Side-chain swaps in a minibinder against a DUF7041 protein

Target, a DUF7041 domain-containing protein from Clupeocephala: MFEAADDGISSSAMWPRHAQPASVIASVKLPDFWQSDPAPWFQHVEALFHLRGVTEDDSKYYLVVAALDQQSTRRVMQLLRDPPPRAKYASIKELLLRRYSQSAAERADKLLSLPGLGDGSAVDLMDSMLSLLGSDEGGFLFPHIFVRQLPHPVRAALANSPRLAAGDFRGLAEEADRVLLTARRTSVQSVLADSRLLVPEDTDQAMVAGVSSRRRKSDLCFFHQRFGHKARRCVPPCAFETQGNARASAQ

Starting binder: SEEEYERKLKKFMKIFEPIRKQNLKEFKEIAKIEDEEEREDRILELAEETFDLLLAILEFLGLPVSEEINKILNQLFEELYEDFEKAR

Computed backbone of the complex, before any changes:
């Protein structure tokens, strides 16, 4: 239906001259609302609006309402009874996102509760973790959680990987899988060979096992109280800094 | 925003529990190491990795590192070390 109705005021801004035909809007059907993934659902729906030429605020609003089940409808019923005169779509989008979005804490808990690597690949683990992140990206948090799921030899091999600093998560997972494949083959061989070859030998820093006279003050943090100068981390307040060996690595 | 701070802090403490359980699993593996020096180095490495993770979680939750947070962190690491002593 191509009818730009003149509503008694010519050239009213309420009715753009190239308004959408009603039959186009009636043929658009959104997927059912994704209660567990509201942000991706809206990204998908907004792509559909763009693809199908749905531009009117009322049209977007009523299409979203039609996609809600009974439970979701009840949660936004107050808005449905008294919708704002403008920006109805933005209002229902904001309300649904607020009511159904997982918090950052809930996502972190789920990531930490993953079953770990097991006998699977690091790429599969990475894909599972990216699926849980949603729109948060995670940034600096993501590499810490991913690396903790790997066996210690693999973590040690990745410690200096440039992919870690660059945020190349897929490349990092592929590198982890290459190290895992080597470690699994070496493990088979080490059942037949000397186990001392499995442990990387670091330089001897244990020579520093001197007597700690700084226990006079019990105002040292956990790290410096127990590990002294070996510690690279510090939890204020801590008197160890009076010796001028504070570490500035908080990345 | 005092309610928001307390809610975020409660969530941080809830997230700590699975980290504590994962660390206990690693402590049991570290306890199998015969060389005392290597064992202590591995404990320090795990503790420092855990500290970096907890700081990242605090930043992700929008919790500033304050005097109260530092006191909590010191106490949590004492608890983690007690878990290690029990796993020996």

Every structure and outcome below reflects a computed prediction of the interface, and none was measured in a laboratory.

1. The first variant put E37→M + D52→Y + L53→Q into the starting binder, the initial working design. Binder E37 grazed target K230, D52 formed a salt bridge with target R233, and L53 lay against target R148. The variant was predicted to bind far less tightly. It could not be placed reliably, but losing a charge pair and making a greasy position polar were both plausible costs.

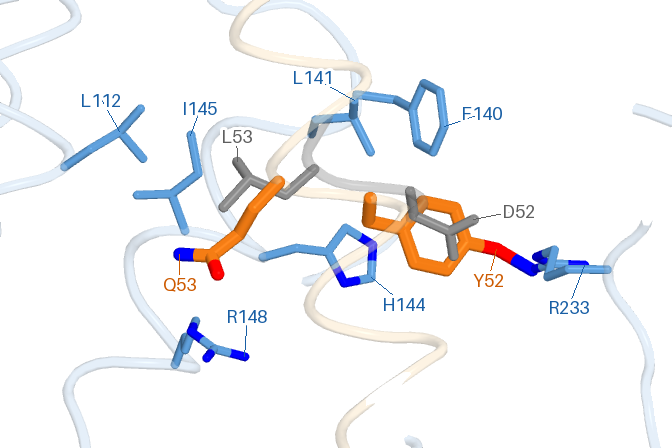
L53→Q and D52→Y near target L112, R148 and R233, with old side chains in gray, new ones in orange and target residues in blue. Here and below, any dashes link polar atoms that lie close in one sampled model; the discussion ignores those that don't recur across predictions.

2. In L44→P + N70→Q + F77→W, the replaced residues had touched target F227, K230 and A231 (L44), V235 and P236 (N70), and F222 and F223 (F77). The computed consequence was much weaker binding, with no dependable placement. Proline lacks a backbone NH and may have disrupted the binder's second helix.

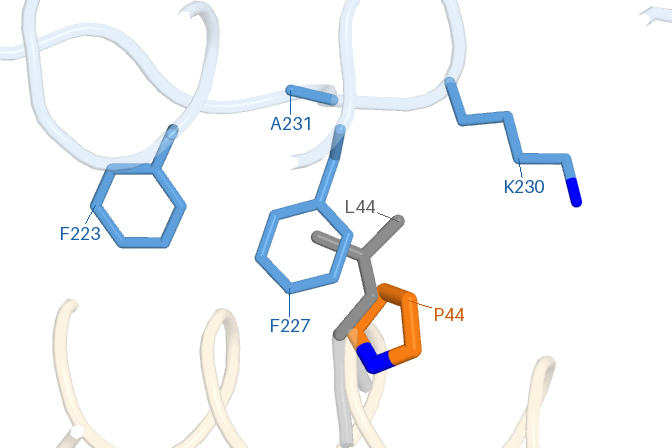
L44→P overlaid on the earlier design's pose, near target F227, K230 and A231.

3. E45→P + L46→Y + D52→F replaced a hydrogen bond donor or acceptor, a peripheral leucine and a charge: E45 bonded to target H152, L46 brushed target R148, and D52 paired with target R233. This variant was dropped, with far poorer predicted binding. Its position was unresolved, though a helical proline and the lost salt bridge were likely liabilities.

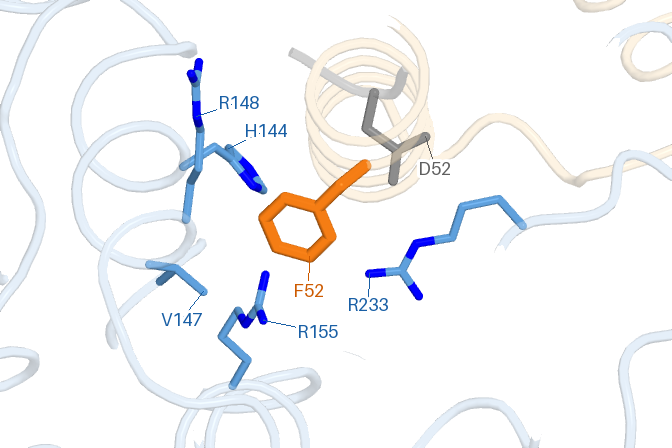
D52→F near target H144, R148, R155 and R233.

4. E45→M + A56→T + N70→D changed the binder's contacts with target H152, F140/L141 and V235/P236, respectively. The binder was now expected to bind less readily, and its location was uncertain. Threonine suits helices less well than alanine and may have been too polar for the greasy patch facing position 56.

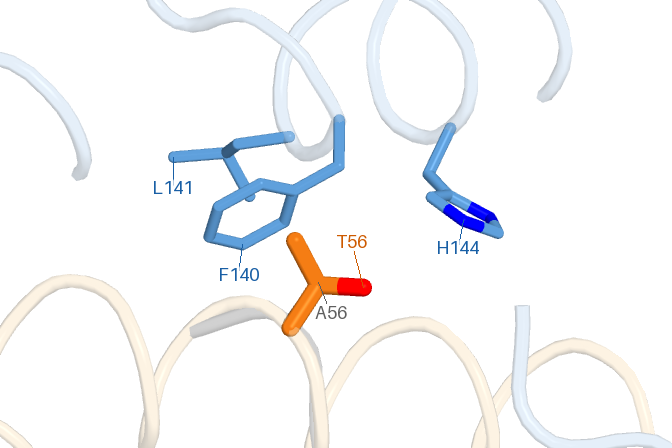
A56→T overlaid on the earlier design's pose, near target F140, L141 and H144.

5. E45→D + E59→D + N74→L shortened the acids at target H152 and F140. It also replaced N74, which touched target C221 and V235 and hydrogen-bonded to the backbone of F222. Modelled binding was far weaker. With no trustworthy complex, the cause remained open, although leucine's side chain could not have kept that hydrogen bond.

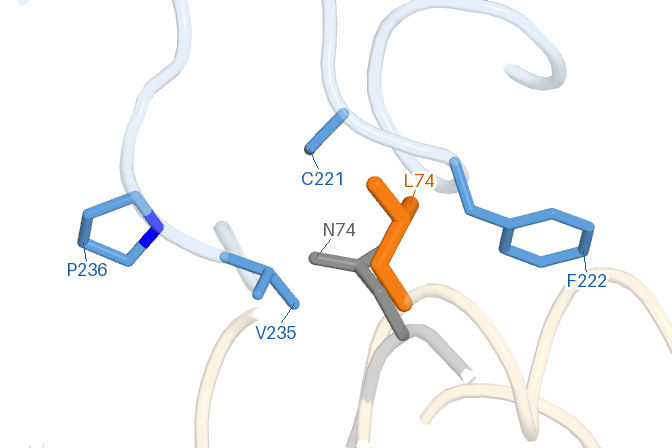
N74→L near target C221, F222, V235 and P236.

6. E45→M + E59→S + N74→A revisited the positions facing target H152, F140 and C221/F222/V235. The predicted effect was a loss of binding strength, again without a settled placement. Serine and alanine offered less surface to pack with, which may have contributed.

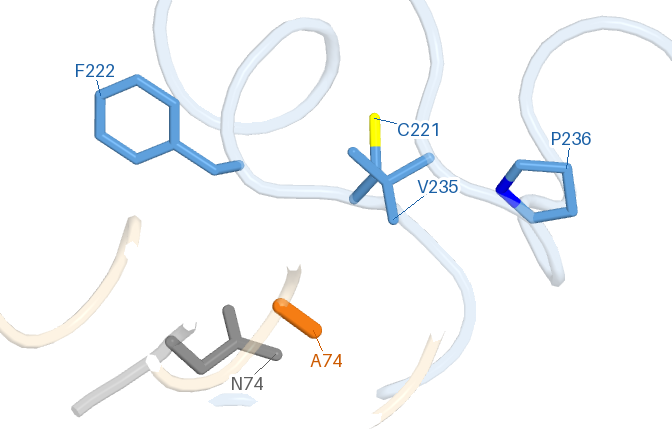
N74→A near target C221, F222, V235 and P236.

7. E37→L + F51→W + E78→M altered a glancing contact with target K230, a ring resting on target F223, R233 and V235, and a salt bridge to target R226. The variant was set aside as a weaker predicted binder. No reliable structure emerged, so crowding by tryptophan and loss of the charge pair were only candidate explanations.

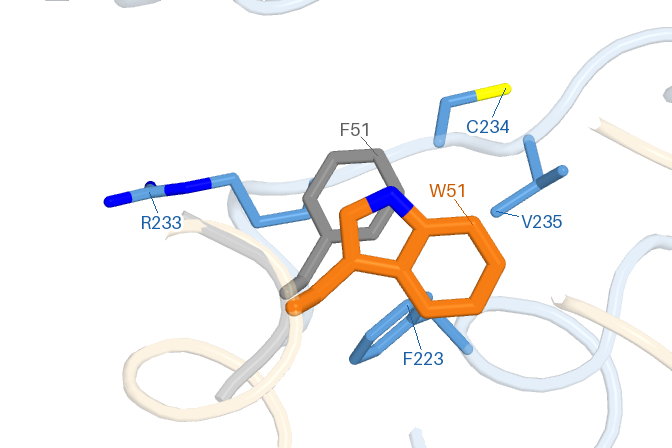
F51→W overlaid on the earlier design's pose, near target F223, R233 and V235.

8. In K11→Y + E59→K + F60→Y, binder K11 had touched target A105, E59 target F140, and F60 target A104, G138 and L141. The binder was now predicted to bind more readily and became the working design. Y11 and K59 kept their predecessors' partners, while Y60 lay against target A104, F140 and L141 and hydrogen-bonded to R107 and D136. Binder L53 also reached target L112. Tyrosine's hydroxyl may have suited the polar rim of this greasy patch, but no swap was tested alone.

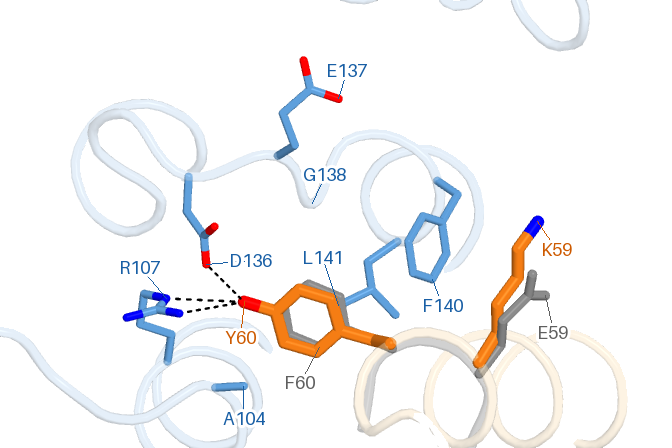
F60→Y and E59→K near target A104, R107, D136, F140 and L141.

9. Y11→M + R42→K + L61→F replaced Y11, on target A105, R42, which lay against and hydrogen-bonded to target H152, and L61, on target A104 and A105. The variant was expected to bind far less tightly. M11 and F61 made no lasting contact, and K42 only skimmed H152. Lysine probably could not reproduce the flat, hydrogen-bonding group that arginine had offered the histidine.

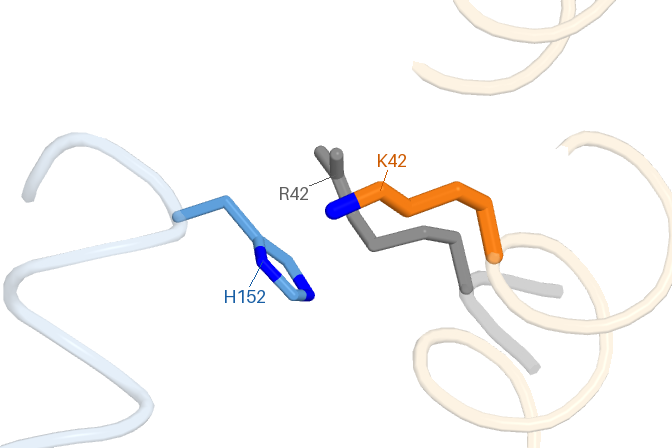
R42→K beside target H152.

10. Before Q22→R + K25→E + L53→F, binder Q22 grazed target R148, K25 had no regular partner, and L53 touched target L112, H144 and R148. Computed binding improved, and all three swaps were carried forward. F53 added target I145 to the leucine's contacts, and R22 hydrogen-bonded to the backbone of target R148 despite the nearby positive R155. E25 stayed clear of the target, and binder T50 lost a hydrogen bond to R148. Fuller packing by the ring was a plausible contributor.

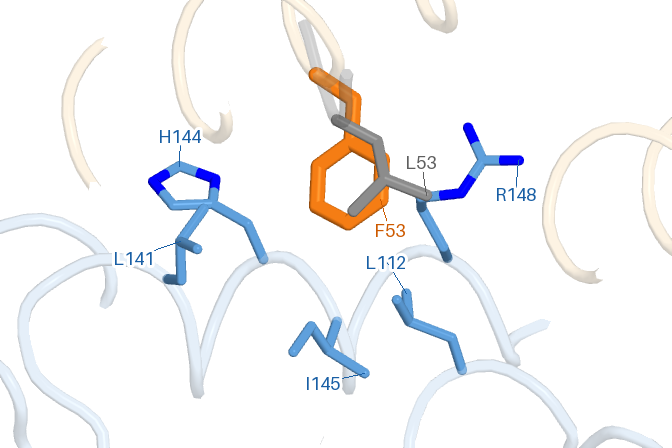
L53→F among target L112, L141, H144, I145 and R148.

11. E45→D + A47→F + A56→L changed the glutamate bonded to target H152, an alanine on target F223 and another just reaching target F140 and L141. This variant, predicted to bind better, became the working design. D45 formed a salt bridge with target R232, F47 met target F222, F223 and F227, and L56 covered target F140 and H144. The larger side chains probably filled space the alanines had left empty. D45 had also appeared in the much weaker variant 5, so it offered no assured benefit.

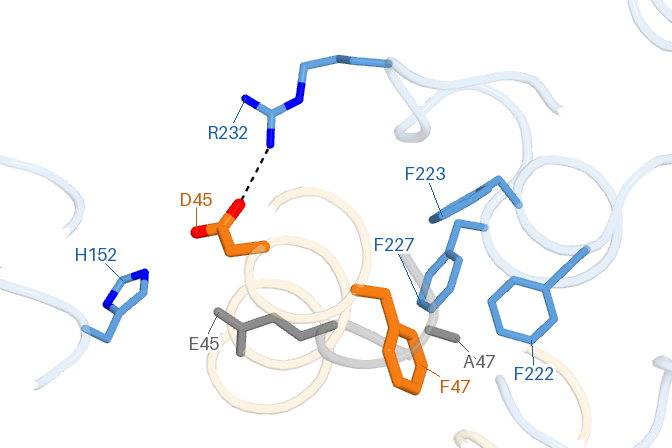
A47→F and E45→D near target H152, F222, F223, F227 and R232.

12. In P18→F + E48→W + Y81→L, binder P18 had touched target L112 and S113, and Y81 target F222 and R226. E48 had lain along target F223, R232 and R233, holding R232 by a salt bridge and a backbone hydrogen bond. The binder was now expected to bind less readily. It shifted, with F18 reaching target L112, I145, R148 and Q149, and W48 touching target F223, R233 and V235 and bonding to the backbone of A231. L81 scarcely reached R226. The new packing apparently did not repay the lost charge pair and tyrosine contacts.

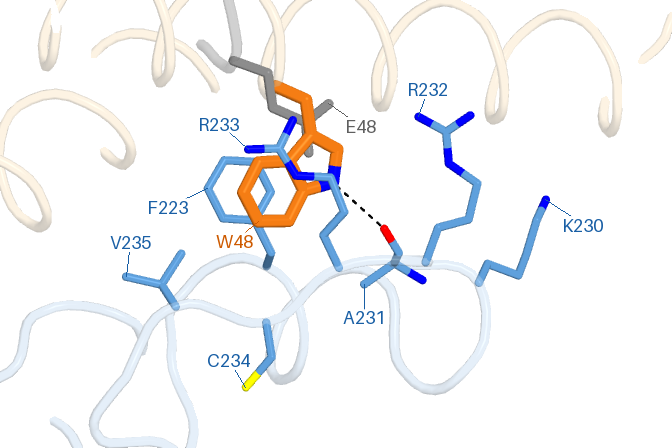
E48→W near target F223, A231, R232, R233 and V235.

13. R7→K + R42→H + E49→H replaced R7, which lay against the like-charged target R98, R42, bonded to target H152, and E49, salt-bridged to target R155. Weaker binding was predicted. K7 and H42 had no persistent partners, and H49 rested on R155 without the charge pair. Several first-helix contacts also disappeared. As in variant 9, replacing R42 loosened the hold on H152, which may have added to the cost.

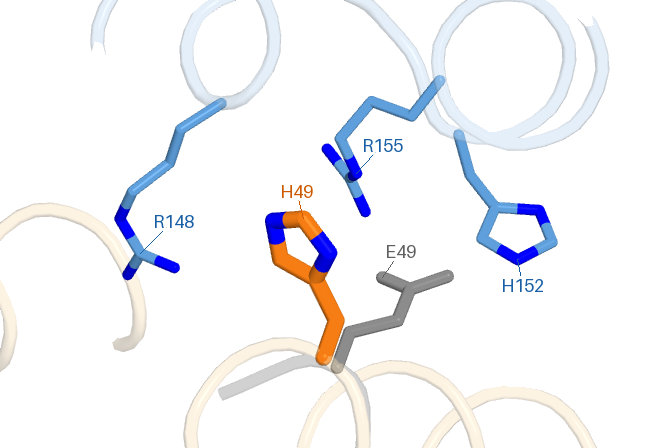
E49→H near target R148, H152 and R155.

14. N70→V + N74→Y + E85→W changed N70, on target V235 and P236, and the unengaged E85. It also replaced N74, which touched target C221 and V235 and bonded to the backbones of F222 and V235. Predicted binding held about level, and the working design was retained. V70 kept V235, Y74 touched C221 and F222 and hydrogen-bonded to target Q225, and W85 found no partner. Tyrosine may have traded one polar contact for another, an option that leucine and alanine had lacked.

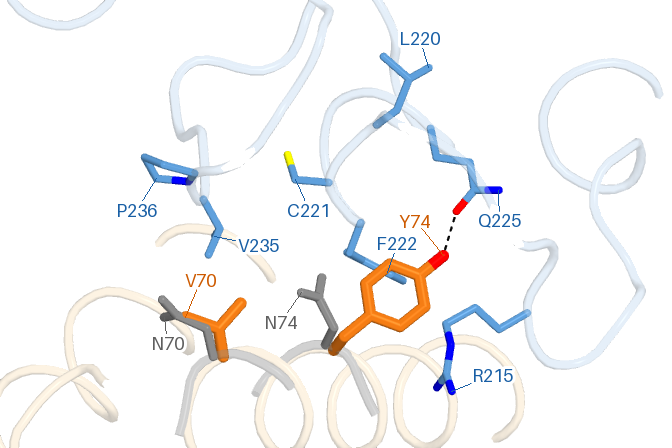
N74→Y and N70→V near target C221, F222, Q225, V235 and P236.

15. Before E38→L + T50→I + Y81→R, binder E38 sat near the like-charged target D194, T50 was again hydrogen-bonded to target R148, and Y81 lay on target F222 and R226. The variant was rejected, with far weaker computed binding. The binder moved, L38 and R81 held no steady contacts, and I50 only brushed R148. Any relief from repulsion was probably outweighed by losing the hydroxyl and the ring, and an arginine at 81 may have been repelled by R226.

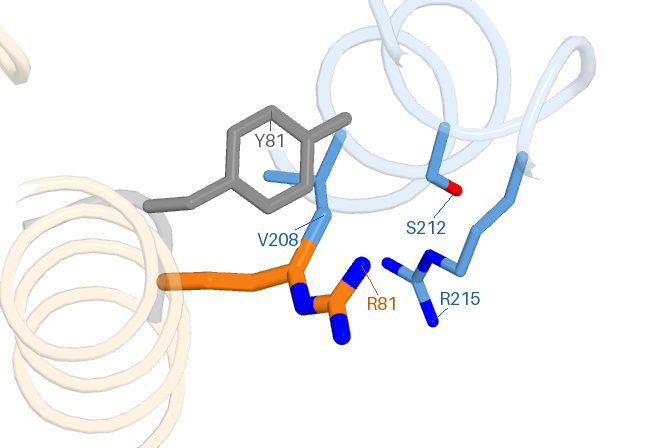
Y81→R near target V208, S212 and R215, with the old binder overlaid on the new pose.

16. In R22→E + N23→S + E49→G, binder R22 had by now only grazed target Q149, while N23 hydrogen-bonded to target R148 and E49 paired with target R155. The binder was predicted to bind much less readily. It shifted, and all three new residues made only marginal contacts. Shortening N23 and E49 likely removed two polar anchors, and glycine may also have destabilized the helix.

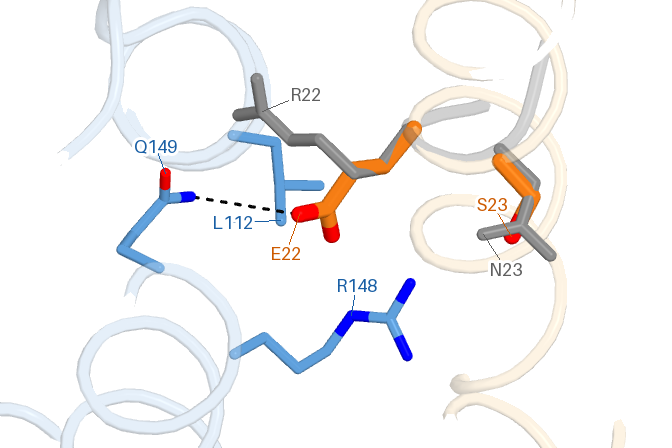
R22→E and N23→S near target L112, R148 and Q149, with the old binder overlaid on the new pose.

17. I15→L + L44→A + F53→L altered three hydrophobic contacts: I15 with target A105 and A108, L44 with target F227, K230 and A231, and F53 with target L112, L141, H144, I145 and R148. Binding was expected to be far looser. In a displaced complex, L15 touched target A108, D109 and L112, A44 kept only F227, and L53 lost H144 and I145. The smaller side chains probably left gaps, consistent with the gain that accompanied F53 in variant 10.

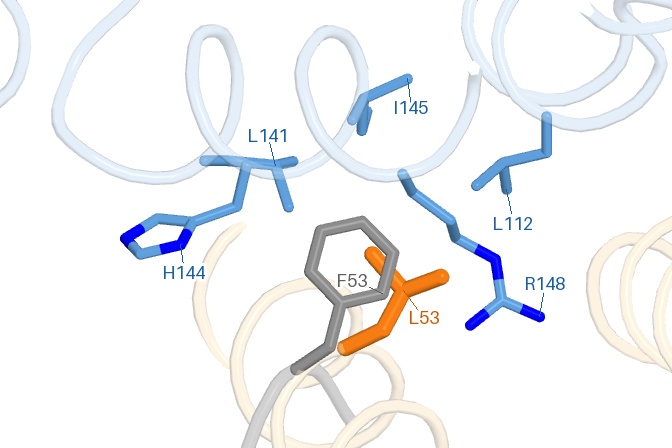
F53→L among target L112, L141, H144, I145 and R148.

18. Y11→I + D45→E + F47→M replaced Y11, on target S101, Q102 and A105, D45, paired with target R232, and F47, on target F222, F223 and F227. Modelled binding was essentially unchanged, and the variant was not adopted. I11 kept A105, E45 returned to target H152, and M47 kept F222 and F223. Binder E37 gained a salt bridge to target K230. These positions seemed tolerant, although gains and losses could have cancelled.

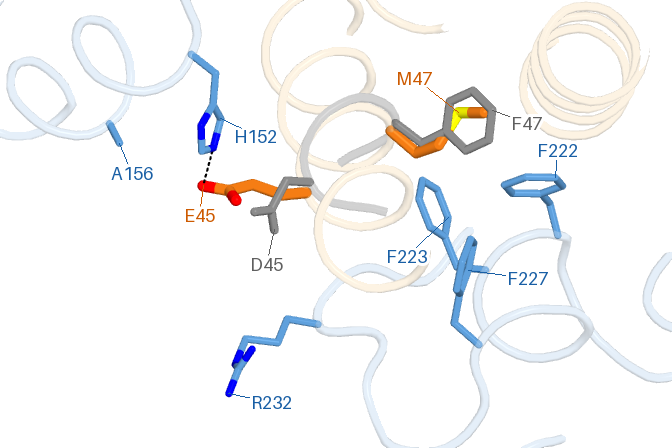
F47→M and D45→E near target H152, F222, F223, F227 and R232.

The best design overall was variant 11, carrying K11→Y + Q22→R + K25→E + E45→D + A47→F + L53→F + A56→L + E59→K + F60→Y. It was predicted to bind far better than the starting binder, with a confidently modelled interface.

Final binder: SEEEYERKLKYFMKIFEPIRKRNLEEFKEIAKIEDEEEREDRILDLFEETFDFLLLILKYLGLPVSEEINKILNQLFEELYEDFEKAR

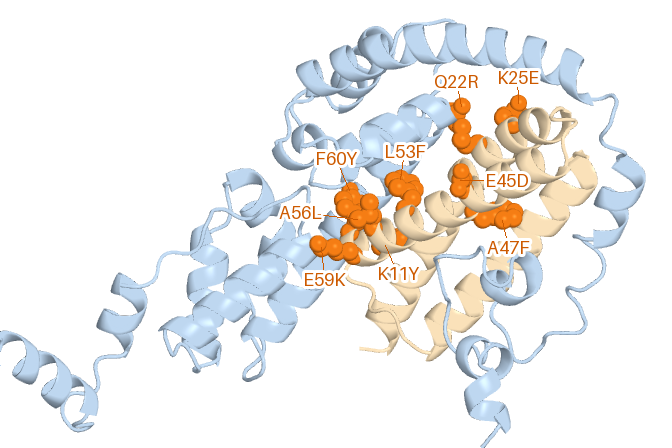
The final complex, with the target in pale blue, the binder in pale orange and side chains that differ from the start as orange spheres.

Because swaps were always made together, the preferences at single positions remain inferences. The predictions favored ample hydrophobic side chains on two target surfaces. The patch around target L112, F140, L141, H144 and I145 took binder F53, L56 and Y60, whose hydroxyl could also reach polar groups. Target F222, F223 and F227 took binder L44, F51, F77 and Y81, with phenylalanine or methionine at 47.

Around these patches, the predictions favored acids facing the target's basic residues: binder E26 and E49 at R155, D41 at K230, E48 at R232, D52 at R233 and E78 at R226. They also favored binder R42 at target H152, and hydrogen-bonding side chains at binder 23 and 50 for target R148. Tyrosine or isoleucine at binder 11, either acid at 45, and asparagine or tyrosine at 74 all appeared acceptable.

The predictions argued against prolines or glycine within the second helix, smaller side chains at binder 44 and 53, replacing R42 or Y81, and trading the salt-bridging acids for bulkier uncharged residues.